# Redesigning a minibinder for a MaoC family dehydratase

The target, a MaoC family dehydratase from Armatimonas sp.: MTIVPDLTALAERVGDEVAVSEWLCVDQERIQRFADATDDHQWIHVDPERAKQESLYGTTLVHGFLLLSLLPAFSAKAFSIQSGYRMILNCGVRAARFLRPVPSGANLRARFTLQSLEPVLMGKEAVWELVLEREGEPKPVAQVEWILRYLR

The starting binder, 70 residues long: MTKEEKIEQAKRDFEVGLKKIEAEAPMLKQAAIKILGPEKGKEFIAELKEEAIINAKENLELRIKKALKA

Predicted starting complex, target first:
Amino acid sequence: MTIVPDLTALAERVGDEVAVSEWLCVDQERIQRFADATDDHQWIHVDPERAKQESLYGTTLVHGFLLLSLLPAFSAKAFSIQSGYRMILNCGVRAARFLRPVPSGANLRARFTLQSLEPVLMGKEAVWELVLEREGEPKPVAQVEWILRYLR
Amino acid sequence: MTKEEKIEQAKRDFEVGLKKIEAEAPMLKQAAIKILGPEKGKEFIAELKEEAIINAKENLELRIKKALKA
């Protein structure tokens, strides 16, 4: 857990890898709940027996958008900015690339690089680059550019 | 990136930031006028905008200084 005292301290880290999250396991139960919430029940995600028999991967796969939906969970396990804002606003994703399939039961973590931190009318806007890693896999599984505002 | 590329990126980021400040101020101004009245609402937004522009200039100077040190 990286502790950042305030937004001034954060600004000194532009260009740096600020934090690496703890590992998070994405199991079949979580995948099923996401499928239910989003109505995306494609068999490759929710049918382990069919995936075993018919998939090139031999297992069910995590939805790409589930990886994207987990960014706040990775952030909460990676760093804390202690002060300098009253609210964090999710302003969207500038880019997301899903690079490798992620099997059910994978342990994932995110590396957080601060690409920019620029003043805006009510605070500061950060662009975070996240590189998602799977335990035991040397290549990234996803890369995301996440836009957050730290509002006063 | 080279020193020159870092500086150019800082300048582009600064200009984009100024454009965002200008684009977002009108809606916040309308809300401030509704809550605080016309005079105090306009003054509040003008002060907030001036502060944001000053911060943007200072941030640009810091990024240029850091790029020249690298």

The site centres on the target's stretch from Leu117 to Met122, where a strand runs into a hydrophobic loop. Charged Glu118, Glu125, Arg149 and Arg152 border this patch, with Ala11, Glu12 and Val14 nearby. The binder meets it with two helices.

All structures and outcomes here are model predictions, untested by experiment.

## 1. K20R, A56L and K69A

Do K20R, A56L and K69A together weaken the interaction with the target?

Prediction: No, it tightens, and this variant becomes the running best.

On the binder's second helix, Leu56 rests against the target's Pro119, which alanine only grazed. On the first, Arg20 keeps lysine's salt bridge to Glu125, though it lies near the like-charged Arg149. Position 69 stays off the target. Better cover of the proline ring is a plausible cause, but no replacement is tested alone.

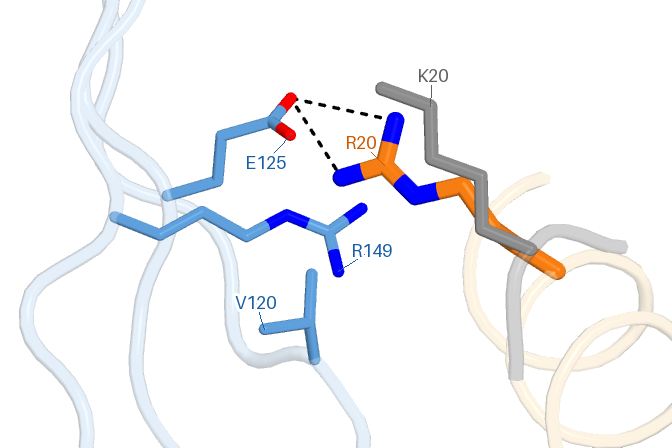
K20R beside the target's Val120, Glu125 and Arg149, with the old side chain gray, the new one orange and target residues blue. Only one of the repeated predictions is pictured each time, with dashes for its possible hydrogen bonds; the text counts only contacts that most of the models share.

## 2. A52G and L56A

Does the variant with A52G and L56A bind more tightly or more loosely than the running best?

Prediction: Far more loosely.

No reliable bound arrangement emerges. In the running best, Ala52 lightly brushes the target's Pro119, Val120 and Leu121, while Leu56 covers Pro119. Both replacements remove hydrophobic surface, and glycine may also loosen the helix.

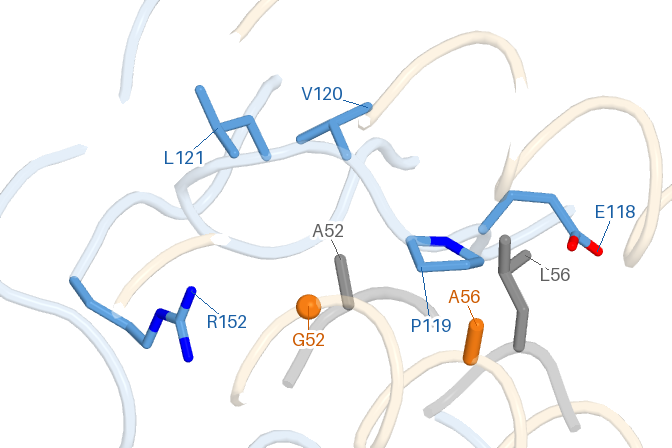
L56A and A52G near the target's Pro119, Val120 and Leu121.

## 3. E51D

Does the binder bind the target better with E51D?

Prediction: No, worse.

The binder's Glu51 forms a salt bridge with the target's Arg152, whereas the variant cannot be placed with confidence. Aspartate keeps the charge but is one carbon shorter and less suited to a helix, so reach or helix stability may suffer.

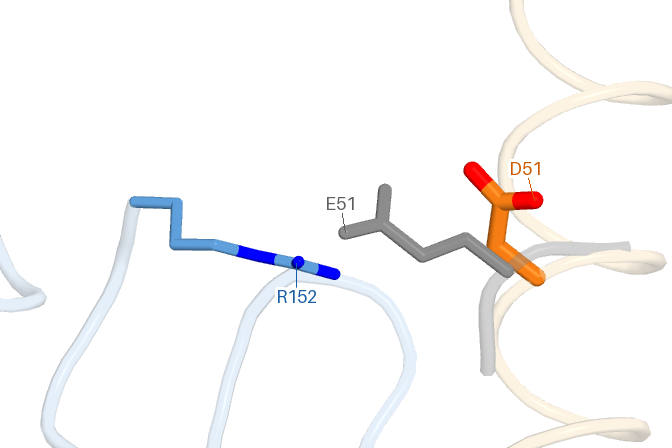
E51D beside the target's Arg152.

## 4. R63K

If the R63K variant were built, would it beat the running best at binding?

Prediction: Most likely yes, by a wide margin. It takes over as the running best.

Lysine keeps arginine's salt bridge to the target's Glu118. The new contacts arise nearby: the binder's Leu62 settles against Ala11, and its Lys66 hydrogen-bonds to the backbone of Glu12. The slimmer side chain may let this end of the helix sit closer to the target.

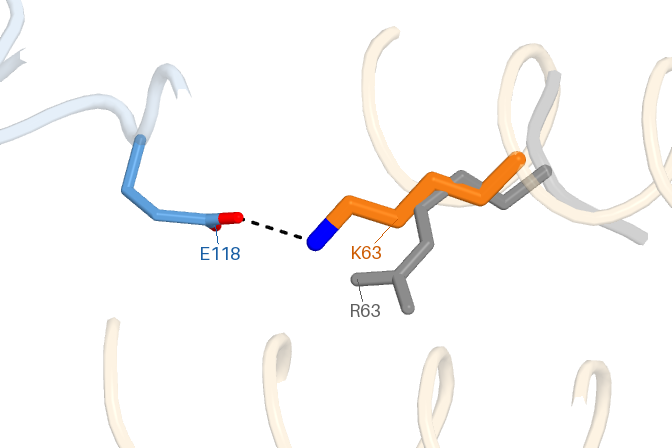
R63K beside the target's Glu118.

## 5. D13E and L36P

Which binds more strongly, the variant with D13E and L36P or the running best?

Prediction: The running best, by far.

The variant's position on the target is uncertain. The binder's Asp13 already sits near the like-charged Glu118, and a longer acid could increase the repulsion. Leu36 makes no lasting target contact, but proline could disrupt the first helix. Either replacement could be responsible.

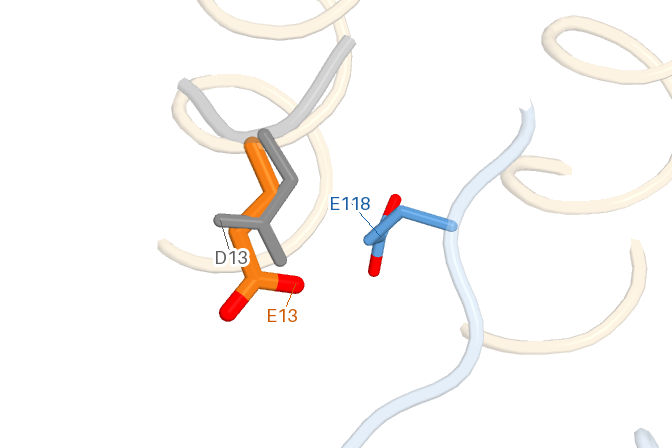
D13E near the target's Glu118.

## 6. E15V

Should I worry that E15V might wreck binding?

Prediction: No, it seems to leave binding alone.

Neither glutamate nor valine at this first-helix position keeps hold of the target, which probably explains why the lost charge matters little. Glu15 stays.

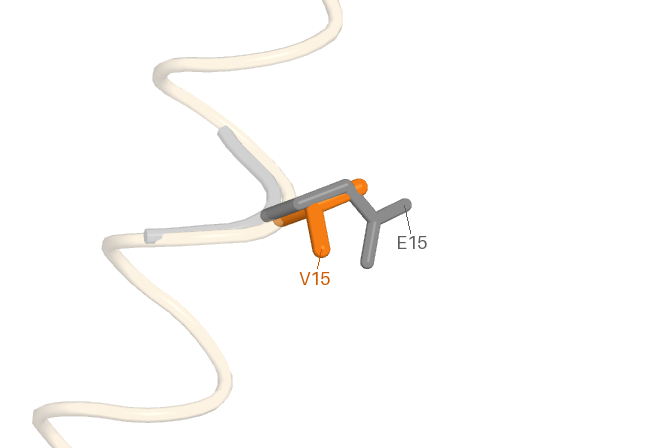
E15V, with no target residue close enough to be drawn.

## 7. L48M and E51R

Do L48M and E51R weaken the interaction?

Prediction: Yes, they weaken it.

Arg51 still touches the target's Arg152, but like charges now face each other where there was a salt bridge. Met48 contacts Leu121 and Met122, whereas leucine contacted Leu121 and Arg152, and the binder's Phe44 reaches Met122. Charge reversal is the likelier culprit, though it is not isolated.

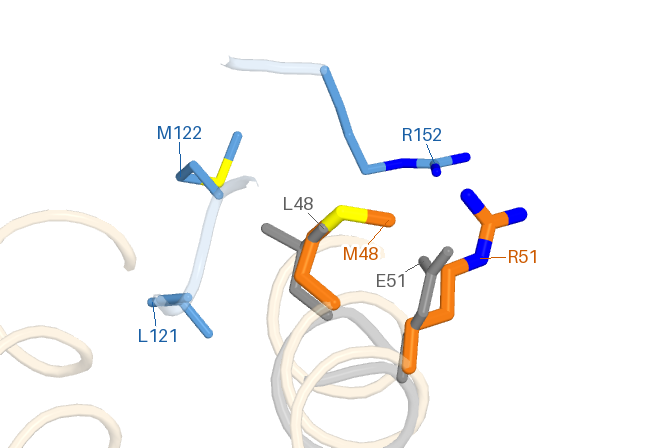
L48M and E51R beside the target's Leu121, Met122 and Arg152.

## 8. E24M

Does the E24M variant bind more tightly or more loosely than the running best?

Prediction: Much more loosely.

Glu24, on the binder's first helix, pairs with the target's Arg149. Methionine is similar in size but uncharged, and leaves no convincing model of the complex. The salt bridge may be what anchors this helix.

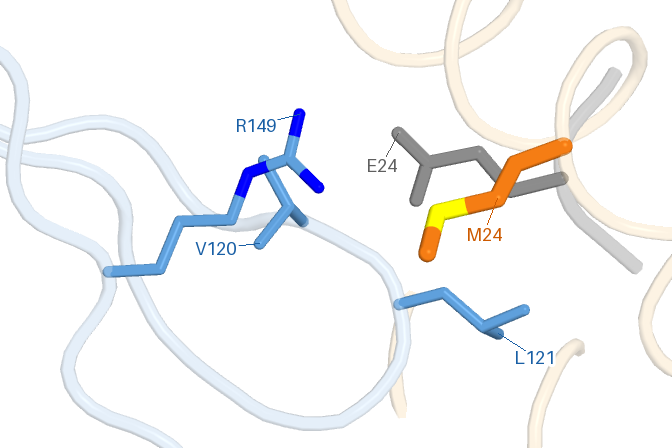
E24M near the target's Val120, Leu121 and Arg149.

## 9. N59R

Does N59R give better binding?

Prediction: No, worse.

The binder's Asn59 hydrogen-bonds to the target's Glu118 and lies against Pro119. Arginine keeps the proline contact, forms a salt bridge with Glu118 and hydrogen-bonds to the backbone of Leu117. However, the binder's Leu62 loses Ala11. The bulkier side chain may gain its local bonds at the expense of the helix's overall fit.

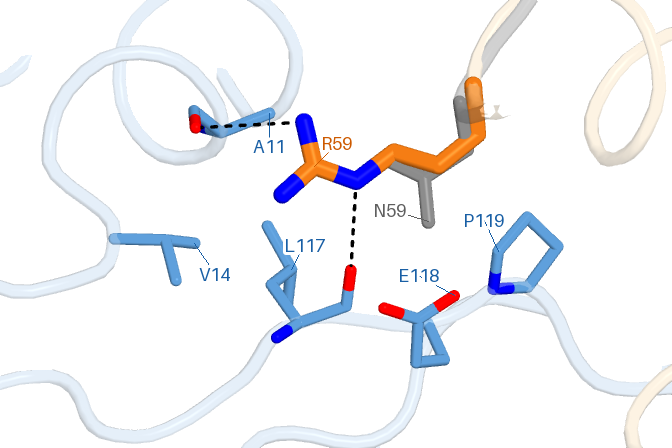
N59R among the target's Ala11, Leu117, Glu118 and Pro119.

## 10. I21M

Would the I21M variant, once built, outdo the running best?

Prediction: Probably not; they would be even.

Methionine leans on the target's Leu121 just as isoleucine does, so either hydrophobic shape seems to serve at this first-helix position. Ile21 is retained.

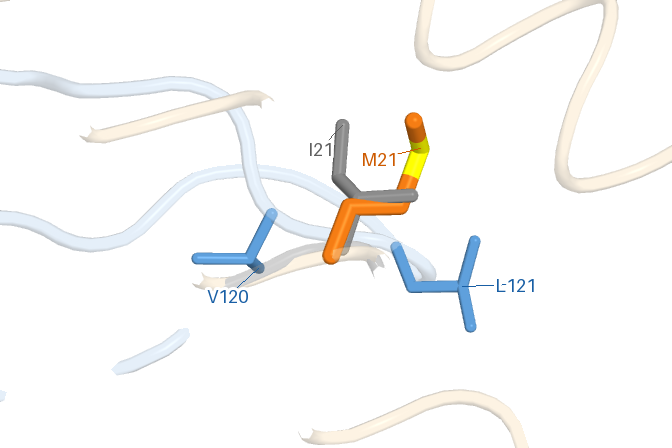
I21M beside the target's Val120 and Leu121.

## 11. K65R

How does K65R rank against the running best for binding strength?

Prediction: The variant appears stronger and becomes the running best.

Near the end of the binder's second helix, Lys65 has no steady partner, but arginine forms a salt bridge with the target's Glu12. Its longer reach and broad charged tip probably help. Across the interface, the binder's Glu24 also gains contact with Leu121, including a hydrogen bond to its backbone.

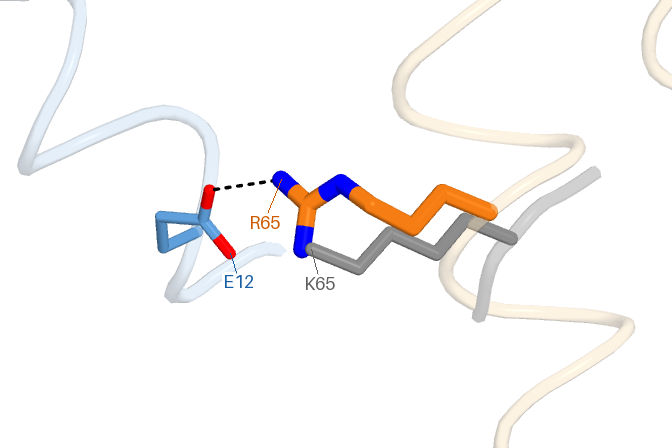
K65R beside the target's Glu12.

## 12. K6M

Is there reason to fear that K6M will spoil binding?

Prediction: No, binding looks about the same.

Position 6 lies early in the binder's first helix, where neither lysine nor methionine engages the target. Lys6 is kept.

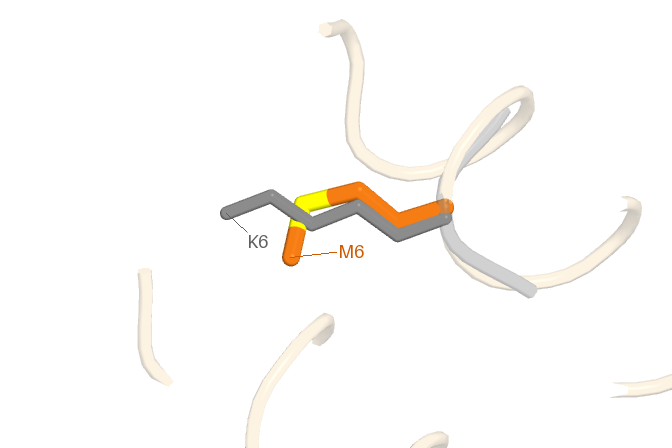
K6M, with no target residue near enough to be shown.

## 13. P26E and L28A

Do P26E and L28A loosen the binder's hold on the target?

Prediction: No, it tightens, making this the running best.

The binder's Leu28 lay against the target's Leu121 and Met122, while alanine only skims Leu121. Meanwhile, the binder's Ile21 shifts from Leu121 to Val120, and its Ala52 closes on Leu121. Position 26 stays off the target, but removing proline may regularize the first helix. That, or extra room for the target's loop, could explain the gain.

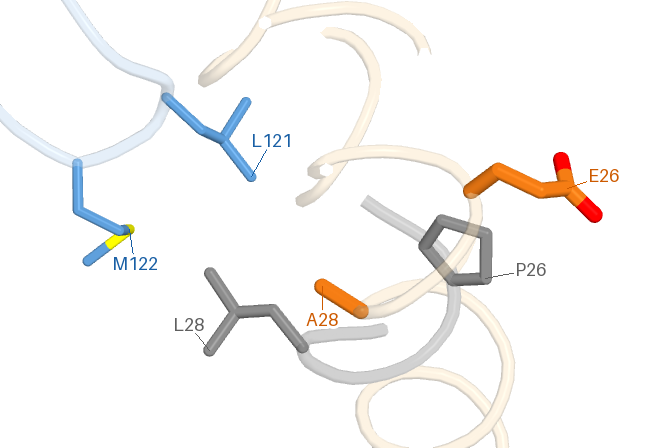
L28A and P26E, shown with the target's Leu121 and Met122.

## 14. A28L, L62I and K66M

With A28L, L62I and K66M, is binding tighter or looser than in the running best?

Prediction: Looser.

The binder's Lys66 hydrogen-bonds to the backbone of the target's Glu12 and Val14. Methionine touches Glu12 but cannot donate such bonds. Ile62 preserves the Ala11 contact, while the restored Leu28 only brushes the loop and the binder's Leu48 loses Met122. The missing hydrogen bonds are a plausible cause, though any of the replacements may contribute.

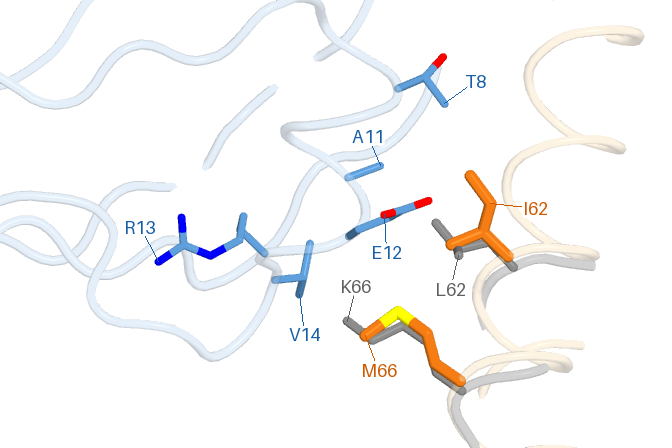
K66M and L62I near the target's Ala11, Glu12 and Val14.

## 15. L48A and L62Y

Does the binder do better with L48A and L62Y?

Prediction: No, it binds worse.

The binder's Leu48 spans the target's Leu121, Met122 and Arg152. Alanine reaches only Leu121, although the binder's Phe44 picks up Met122. Tyr62 lies against Glu12 instead of Ala11, and both the Arg65 salt bridge and the Lys66 hydrogen bonds disappear. The ring may be crowding out its neighbours.

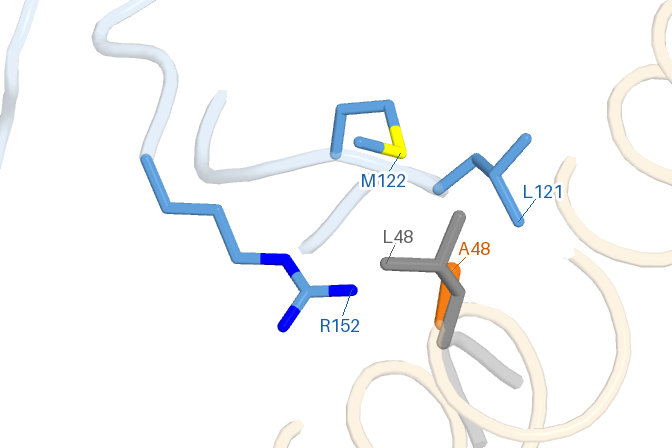
L48A beside the target's Leu121, Met122 and Arg152.

## 16. L48V and K66F

Would a variant built with L48V and K66F beat the running best?

Prediction: Probably not; it would fall short.

Val48 keeps leucine's partners on the target, but Phe66 makes only glancing contact with Glu12, without lysine's hydrogen bonds to the backbone. As with methionine earlier, this suggests that position 66 needs a donor, although valine's smaller size may also matter.

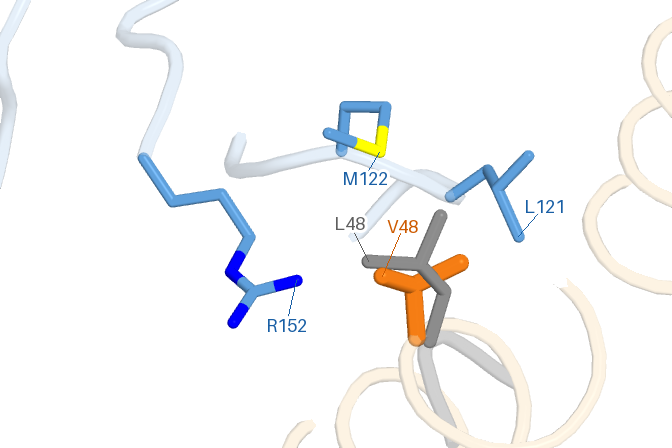
L48V beside the target's Leu121, Met122 and Arg152.

## 17. N55A

Which binds more strongly, N55A or the running best?

Prediction: Neither; they look equivalent.

Alanine sits against the target's Pro119 as asparagine does, so the amide seems dispensable. The binder's Leu48 loses touch with Arg152 at no evident cost. Asn55 remains.

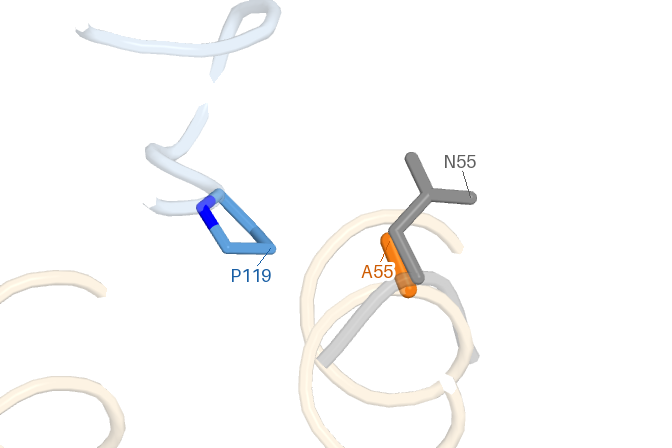
N55A beside the target's Pro119.

## 18. L48M and L56K

Should I be worried about what L48M and L56K do to binding?

Prediction: Yes, binding is expected to worsen sharply.

Lys56 still contacts the target's Pro119 and adds a salt bridge to Glu118. However, Met48 lets go of Leu121 while keeping Met122 and Arg152. On the first helix, Arg20 loses contact with Val120, and Glu24 its hydrogen bond to Leu121. Phe44 gains Met122, but the binder's grip on the loop seems to slip, and either replacement could be the cause.

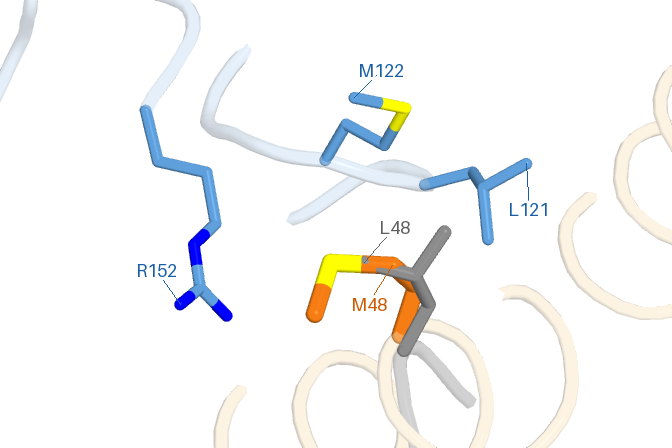
L48M beside the target's Leu121, Met122 and Arg152.

## The final design

The best design overall comes from variant 13: MTKEEKIEQAKRDFEVGLKRIEAEAEMAKQAAIKILGPEKGKEFIAELKEEAIINLKENLELKIRKALAA

It carries K20R, P26E, L28A, A56L, R63K, K65R and K69A. It is predicted to bind far better than the starting design, with a confidently modelled interface.

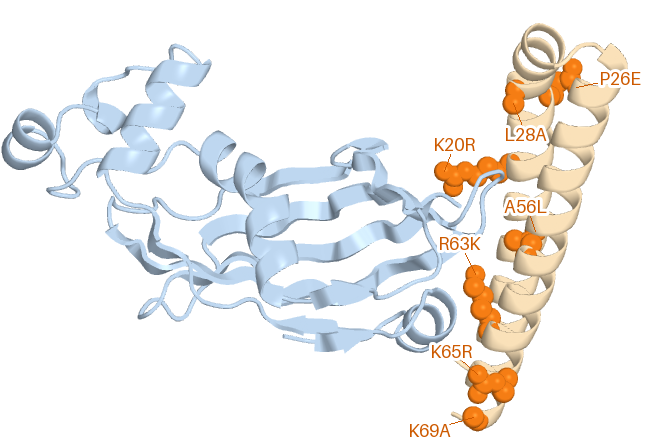
The final complex, with the target pale blue, the binder pale orange and the side chains that differ from the start as orange spheres.

## What this target wants

The predictions favor hydrophobic cover for the target's Pro119, Val120, Leu121 and Met122, supplied by the binder's Ile21, Ala25, Leu48, Ala52 and Leu56. Methionine serves equally at 21, as does alanine at 55. Small Ala28 and leucine at 48, 56 and 62 are favored, though only on evidence from combined replacements.

Around that patch, they favor matched charges of suitable length: glutamates at binder positions 24 and 51 for the target's Arg149 and Arg152, a positive residue at 20 for Glu125, lysine at 63 for Glu118 and arginine at 65 for Glu12. Compact Asn59 suits Glu118, and Lys66 suits the backbone of Glu12 and Val14.

They disfavor removing the charge at 24, shortening or reversing it at 51, and arginine at 59, despite its added bonds. Glycine at 52, proline at 36, a longer acid at 13, tyrosine at 62, lysine at 56 and hydrophobic residues at 66 also look risky, though none is tested alone. The replacements tried at 6 and 15, away from the target, make little predicted difference.